The starting design was a 116-residue nanobody, modelled with its CDR loops and part of its framework resting against the β-strands of an S-protein homolog from Salicaceae. All structures and outcomes here were computed, and none was confirmed by experiment.

Target sequence: MNAMHHFLLVLAAFYVISSQSSFAAADEDFLWVWYHIYITNDLPGDPSKTLMVHCKDKTKDLGIKYLSQKQVFRFKASIDFFRRRLFFCNMQWNGKQTYIDAFYAKRDENRCRKHCMWSVREDGFYFSRGDSRWIREYQW

Starting nanobody: EVQLQASGGGLVQAGGSLRLSCAASRSISDTLVSGWYRQAPGKQRELVASILDSGSTTYPDSVKGRFAISRDNAENTVYLQMNSLKPEDTAVYYCNTFARGNRQFWGQGTQVTVSS

Modelled complex:
Amino acid sequence: MNAMHHFLLVLAAFYVISSQSSFAAADEDFLWVWYHIYITNDLPGDPSKTLMVHCKDKTKDLGIKYLSQKQVFRFKASIDFFRRRLFFCNMQWNGKQTYIDAFYAKRDENRCRKHCMWSVREDGFYFSRGDSRWIREYQW
Amino acid sequence: EVQLQASGGGLVQAGGSLRLSCAASRSISDTLVSGWYRQAPGKQRELVASILDSGSTTYPDSVKGRFAISRDNAENTVYLQMNSLKPEDTAVYYCNTFARGNRQFWGQGTQVTVSS
């Protein structure tokens, strides 16, 4: 192993140690790929009927949100090495209830260009990666 | 096959109370949300109570403050406590559970009749 290889191995080890020392509290964002999820209420405008959205994963509960017509709920999700992150959302409107997998790392890593968009409509839940094409993936 | 059984309905005077039970024949893995629904003759089925796997609950304004949903995981049972009942609460009540893997389970209905 020549001097240049040894120097490069020392620099790589130094980089790893520095990264690990900064992991303790806040530096997860440096190591993780972040996706943004948008849920838009595109339901018919009846002021007496709001969209209830309640999203969570295994460890985080994002709380209940009530959306008026055209309002957007936004959150972010990381993808880890094993691509296991799953946010599911309970949806309620007009006496109906269902759930959707609003973000699933294995499904969405290569289909969302960092922005995963949902349009909630009267006939179902439409997905887009932001290219103006919408596909219905869930029903009420 | 898992089956849900709703029970506890009956006839009650206005202002009275009933407690409905929705028992699963065995444990359902990876539940996400359970709910109680009601359907009066000629009307659409409507959600009246919901409980998430976290224990968070929601109610429509028509029953908020009068109805309470709860869950007993040891008994595989979801309950609906109905208080201050009104004649307009008369309906067949159904329970439902959503689970991961696009699984959904419905119970048979139980009749609730509230006399004036």

Residues are numbered sequentially along each chain, not by an antibody scheme. In CDR1, L32 lay against the target's F88 and Y99, and V33 against its Q97. In CDR2, L52 met target H54, D53 formed a salt bridge with target K56, and S50 and T58 hydrogen-bonded to target Q92. S50 and framework residue Y37 bonded to target Q97, while framework L47 nestled against target Q92, G95 and Q97. In CDR3, F98 covered target Q97, T98 and Y99, R100 touched target L86, and the backbones of A99 and N102 bonded to target Y99.

The first design combined L52F and T58N in CDR2 and was predicted to bind far worse. It had no reliable placement on the target, so its new contacts could not be read. A rigid ring may have fitted poorly beside target H54, or asparagine may have failed to keep threonine's bond to target Q92.

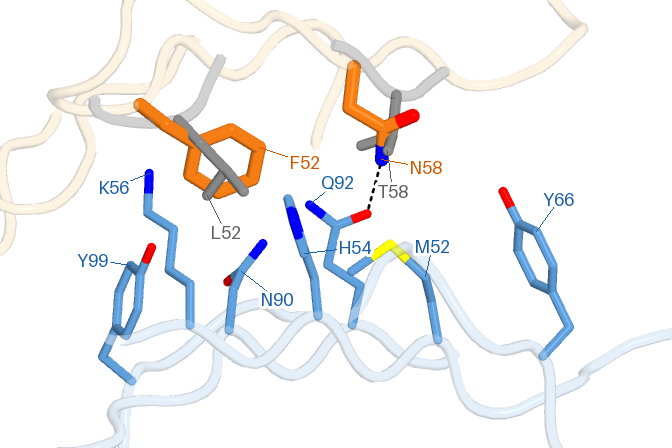
L52F and T58N near target H54, N90 and Q92, with old side chains in gray, new ones in orange and target residues in blue. The close-ups each come from a single predicted structure, whose polar contacts are dashed; the text counts only contacts that most of the models share.

L32M and V33T, both in CDR1, were together predicted to destabilize the complex. Methionine kept leucine's contacts and added a backbone hydrogen bond to target Y99, while threonine lay against target Y99 instead of Q97. Meanwhile, binder A99 and N102 lost their backbone bonds to that tyrosine, suggesting that CDR1 had gained its hold at CDR3's expense.

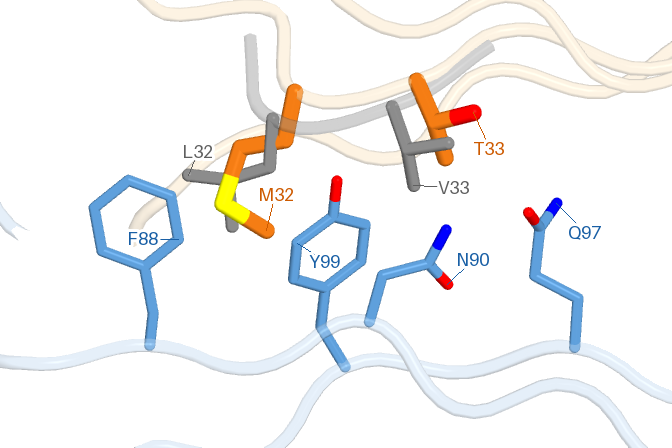
L32M and V33T beside target F88, Q97 and Y99.

With S34L in CDR1, the nanobody was predicted to bind worse. Serine had only grazed target Q97, and the larger leucine found no lasting partner, although binder N102 gained contact with target Y138. These contacts did not explain the decline.

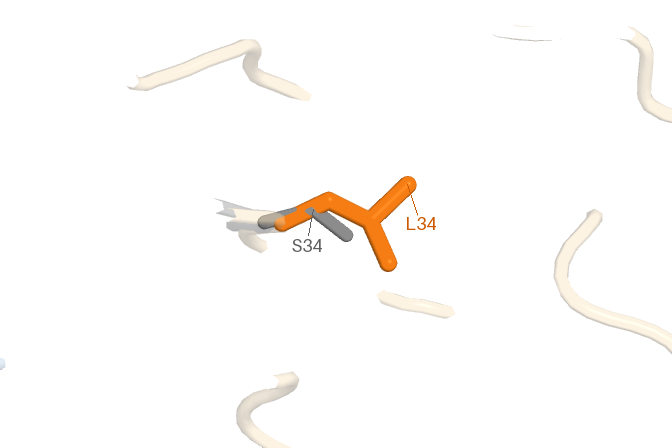
S34L, with no target residue close enough to be drawn.

The CDR3 substitution F98L was predicted to destabilize the complex greatly. Phenylalanine had spanned target Q97, T98 and Y99, whereas leucine reached only T98. Both side chains are hydrophobic, so the breadth of the flat ring was probably what suited this strand.

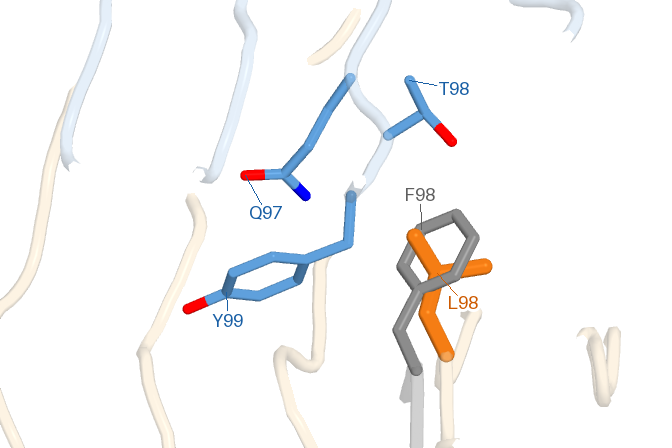
F98L against target Q97, T98 and Y99.

One position along, A99L was predicted to bind far better, and it became the working design. Residue 99 made the same backbone hydrogen bond to target Y99 as before. The gains appeared elsewhere: binder V33 reached target N90, and binder N102 settled against target Y99 and bonded to its backbone. Leucine may therefore have acted indirectly, supporting a loop shape that presented other residues well.

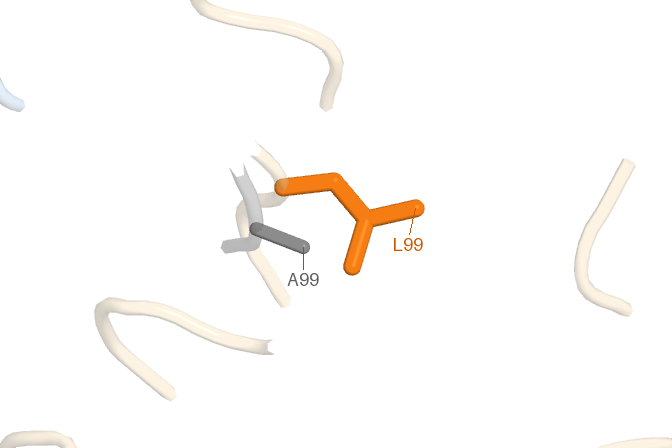
A99L, with no target residue within drawing distance.

On this background, F98N was predicted to bind much worse. The small, polar asparagine kept contact with target Y99 but gave up Q97 and T98, and binder V33 slipped away from target N90. A new hydrogen bond from binder Q104 to target T98 evidently could not compensate. As with leucine, the likely cost was the ring's coverage.

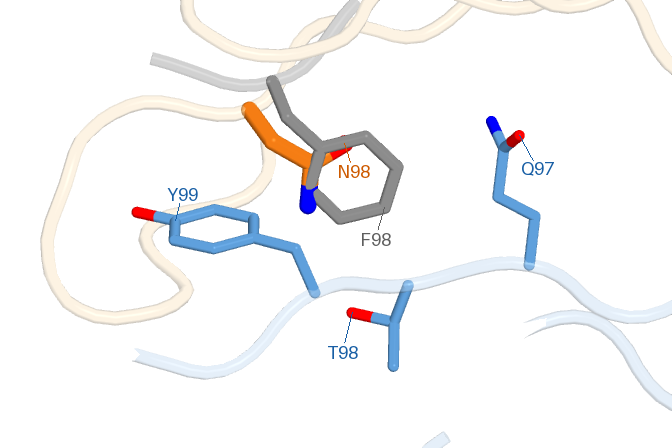
F98N alongside target Q97, T98 and Y99.

Pairing R100L with N102E in CDR3 was predicted to destabilize the complex severely, and left its arrangement uncertain. In the working design, R100 had touched target L86 and formed a salt bridge with target D101, while N102 had engaged target T98, Y99 and Y138. Removing a positive charge and adding a negative one near that aspartate was plausibly unfavorable, though neither substitution was tested alone.

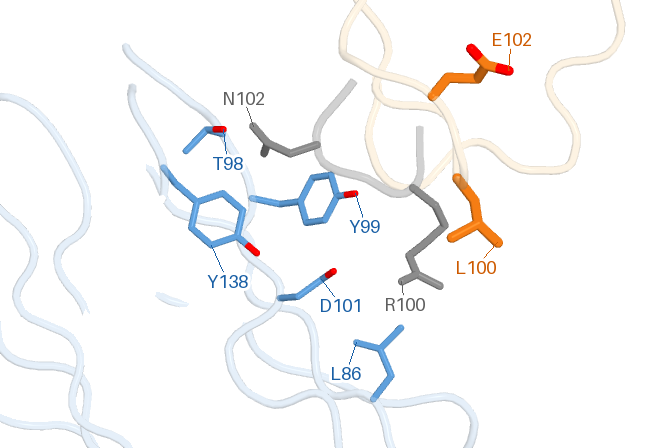
R100L and N102E laid onto the earlier design's pose, near target L86, Y99, D101 and Y138.

Next came V33I in CDR1 with L52E in CDR2, a pair predicted to stabilize the complex. Isoleucine kept contact with target N90 and exchanged target Q97 for Y99. Glutamate lay against target H54 and N90 as leucine had, but also hydrogen-bonded to them and formed a salt bridge with target K56. Binder S54 gained a bond to that lysine, while S50 lost its bond to target Q92. A carboxylate seemed well matched to this polar, positively charged patch, but the credit belonged to the pair. Both joined A99L in the working design.

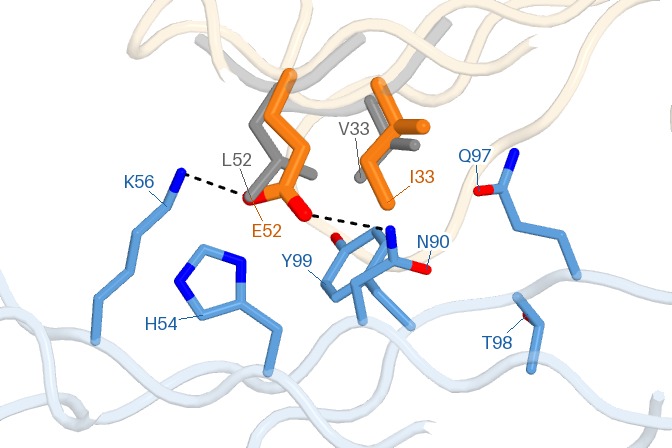
V33I and L52E among target H54, K56, N90 and Y99.

A design carrying G35D in CDR1 and S54G in CDR2 was predicted to bind far worse, and no trustworthy binding geometry emerged. G35 had only brushed target Q97, and there may have been little room for a charged side chain in its place. Glycine at 54 also removed the hydroxyl available to target K56. The effects could not be separated.

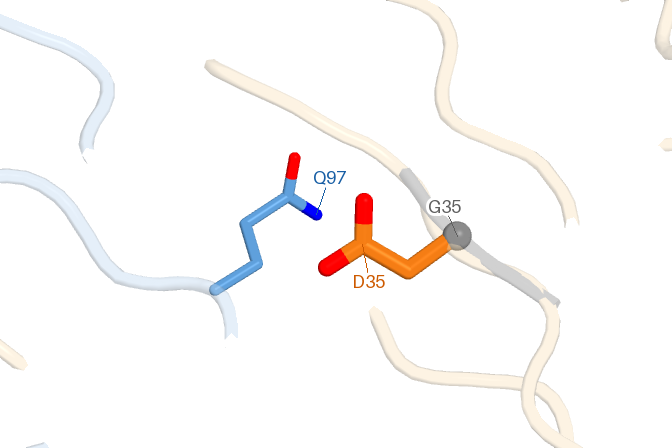
G35D laid onto the earlier design's pose, beside target Q97.

L32S, in CDR1, was predicted to destabilize the complex. Leucine had rested on the rings of target F88 and Y99, but serine scarcely reached the tyrosine. Binder L99 and G101 lost their backbone bonds to target Y99, and E52 lost its packing against target N90. New contacts from binder T31 to target F88, and from R100 and G101 to target D101, did not make up the difference. The aromatic patch appeared to need more nonpolar surface than serine offered.

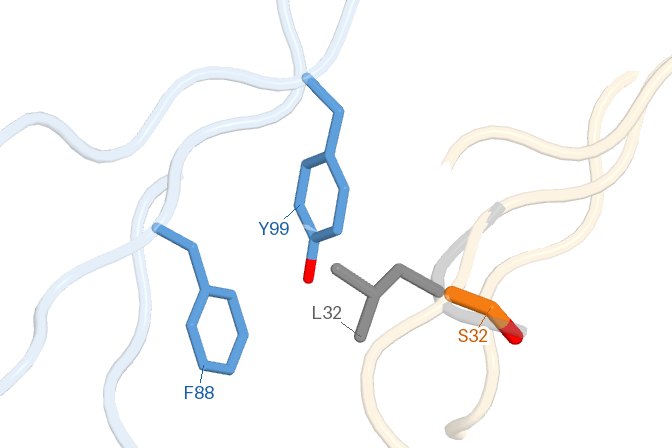
L32S next to target F88 and Y99.

When L32R was combined with S54I, predicted binding stayed about the same, and the working design was retained. Arginine still lay on target F88 and Y99, as its long chain and flat guanidinium group allow. Isoleucine replaced serine's hydrogen bond to target K56 with packing, and binder I33 gained contact with target Q97. Both positions seemed tolerant, although opposing effects could have cancelled.

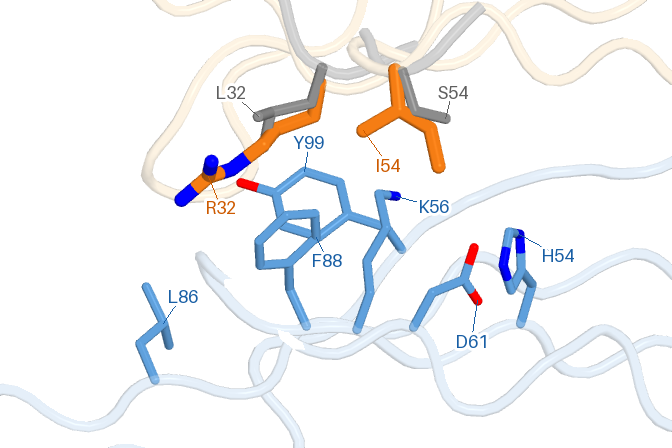
L32R and S54I with target K56, F88 and Y99.

S50D in CDR2 and N102D in CDR3 were jointly predicted to bind much worse, and the nanobody could not be positioned with confidence. S50 had hydrogen-bonded to target Q97, and N102 to the backbone of target Y99. Serine and asparagine side chains can donate hydrogen bonds, whereas charged aspartate cannot and is costly to bury. Either site could have suffered for these reasons.

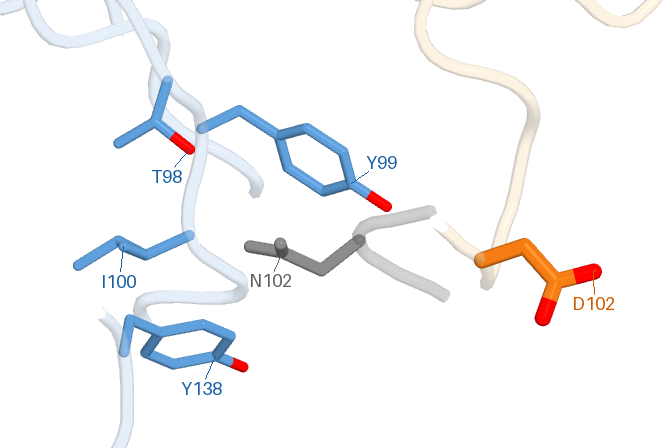
N102D laid onto the earlier design's pose, near target T98, Y99 and Y138.

G101W, in CDR3, left the predicted stability essentially unchanged and was not carried forward. The backbone bond to target Y99 survived and the indole reached target Y104, but binder N102 stopped packing against target Y99. There was apparently room for a large residue, with the new contact perhaps offset by the loss next door.

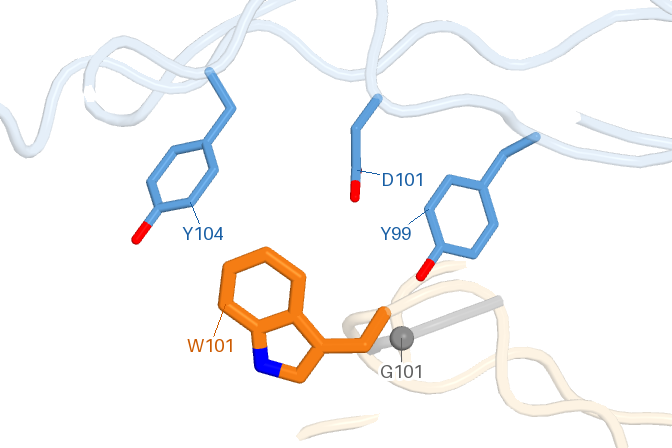
G101W near target Y99, D101 and Y104.

The CDR2 pair E52S and S54Q was predicted to destabilize the complex sharply. No dependable structure showed where the new residues went. Short, neutral serine could hardly have reproduced glutamate's network with target H54, N90 and K56, though glutamine at 54 may also have disturbed the bond to that lysine.

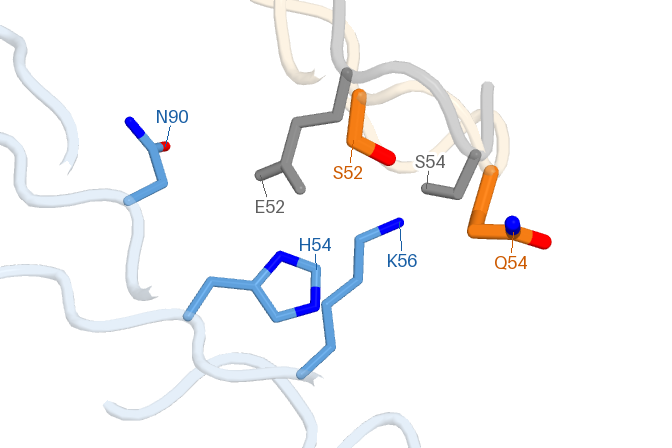
E52S and S54Q beside target H54, K56 and N90.

With N102R in CDR3, the design was predicted to bind about as well as before, so asparagine stayed. Arginine preserved the contacts with target Y99 and Y138 and added hydrogen bonds to target T98 and the backbone of target Q139. Binder S54, however, lost its bond to target K56. Added hydrogen bonds need not bring a net gain, since they often just replace bonds to water.

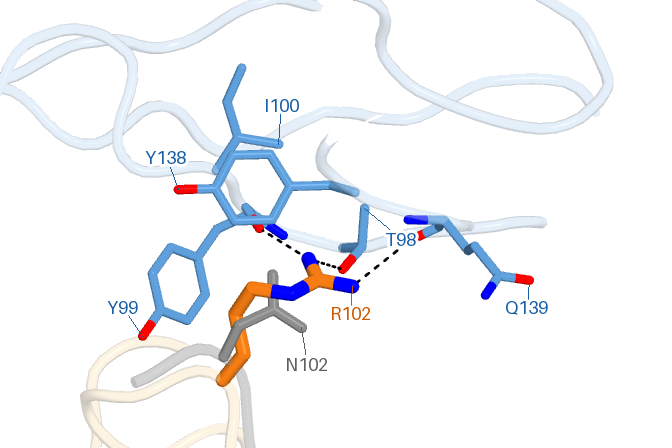
N102R among target T98, Y99, Y138 and Q139.

E52Y, alone in CDR2, was predicted to bind far worse and yielded no credible docked arrangement. Tyrosine can form hydrogen bonds, but it lacks the charge to pair with target K56, and its ring may have crowded target H54 and N90. Crowding would also fit the earlier design with phenylalanine here.

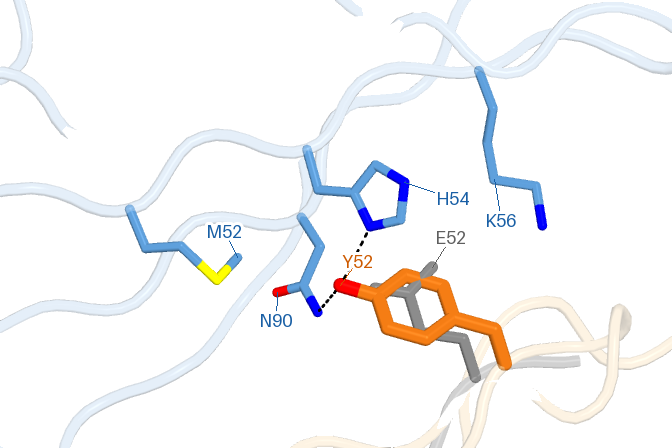
E52Y facing target H54, K56 and N90.

Combining S50G in CDR2 with N102F in CDR3 was predicted to destabilize the complex heavily. Glycine lost the hydrogen bond to target Q97. Phenylalanine kept its own backbone bond to target Y99 and still touched target Y138, but asparagine's bond to the Y99 backbone and its packing there were gone. Binder I33 also shifted from target Y99 to Q97. Lost polar contacts at either substituted site could have been responsible.

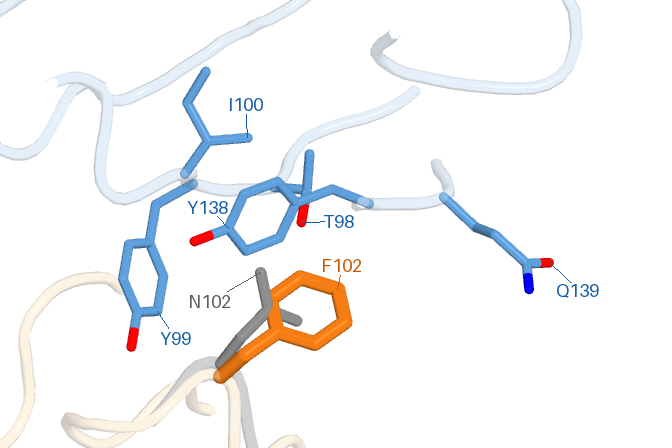
N102F near target T98, Y99 and Y138.

The best design overall carried V33I, L52E and A99L. It was predicted to bind far better than the starting nanobody, and its interface was modelled with confidence.

Final nanobody: EVQLQASGGGLVQAGGSLRLSCAASRSISDTLISGWYRQAPGKQRELVASIEDSGSTTYPDSVKGRFAISRDNAENTVYLQMNSLKPEDTAVYYCNTFLRGNRQFWGQGTQVTVSS

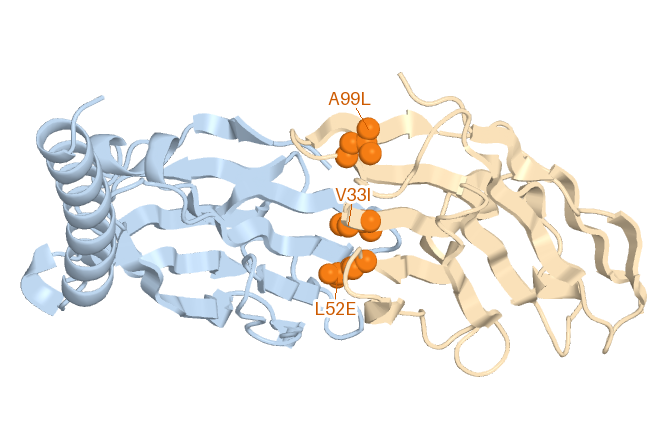
The whole final complex, with the target in pale blue, the binder in pale orange and the V33I, L52E and A99L side chains as orange spheres.

Taken together, the predictions favored a binder that covered the target strand from Q97 to Y99 and surrounded the tyrosine with packing and backbone hydrogen bonds. On the binder, this meant phenylalanine at 98, leucine at 99, probably as loop support, and a side chain at 32 long enough to lie on target F88 and Y99. Position 102 suited a hydrogen-bond donor such as asparagine or arginine. Opposite target H54, N90 and K56, the predictions favored glutamate at 52, introduced together with isoleucine at 33, while binder S50 and T58 supplied hydroxyls for target Q97 and Q92. Binder positions 54 and 101 appeared more forgiving.

The substitutions to avoid, on these predictions, were smaller nonaromatic residues at 98, serine at 32, leucine at 34 and tyrosine at 52. Acidic residues at 35, 50 and 102 were also suspect, although each was seen only alongside another substitution. Added negative charge was favored only where the target offered a partner for it, beside K56.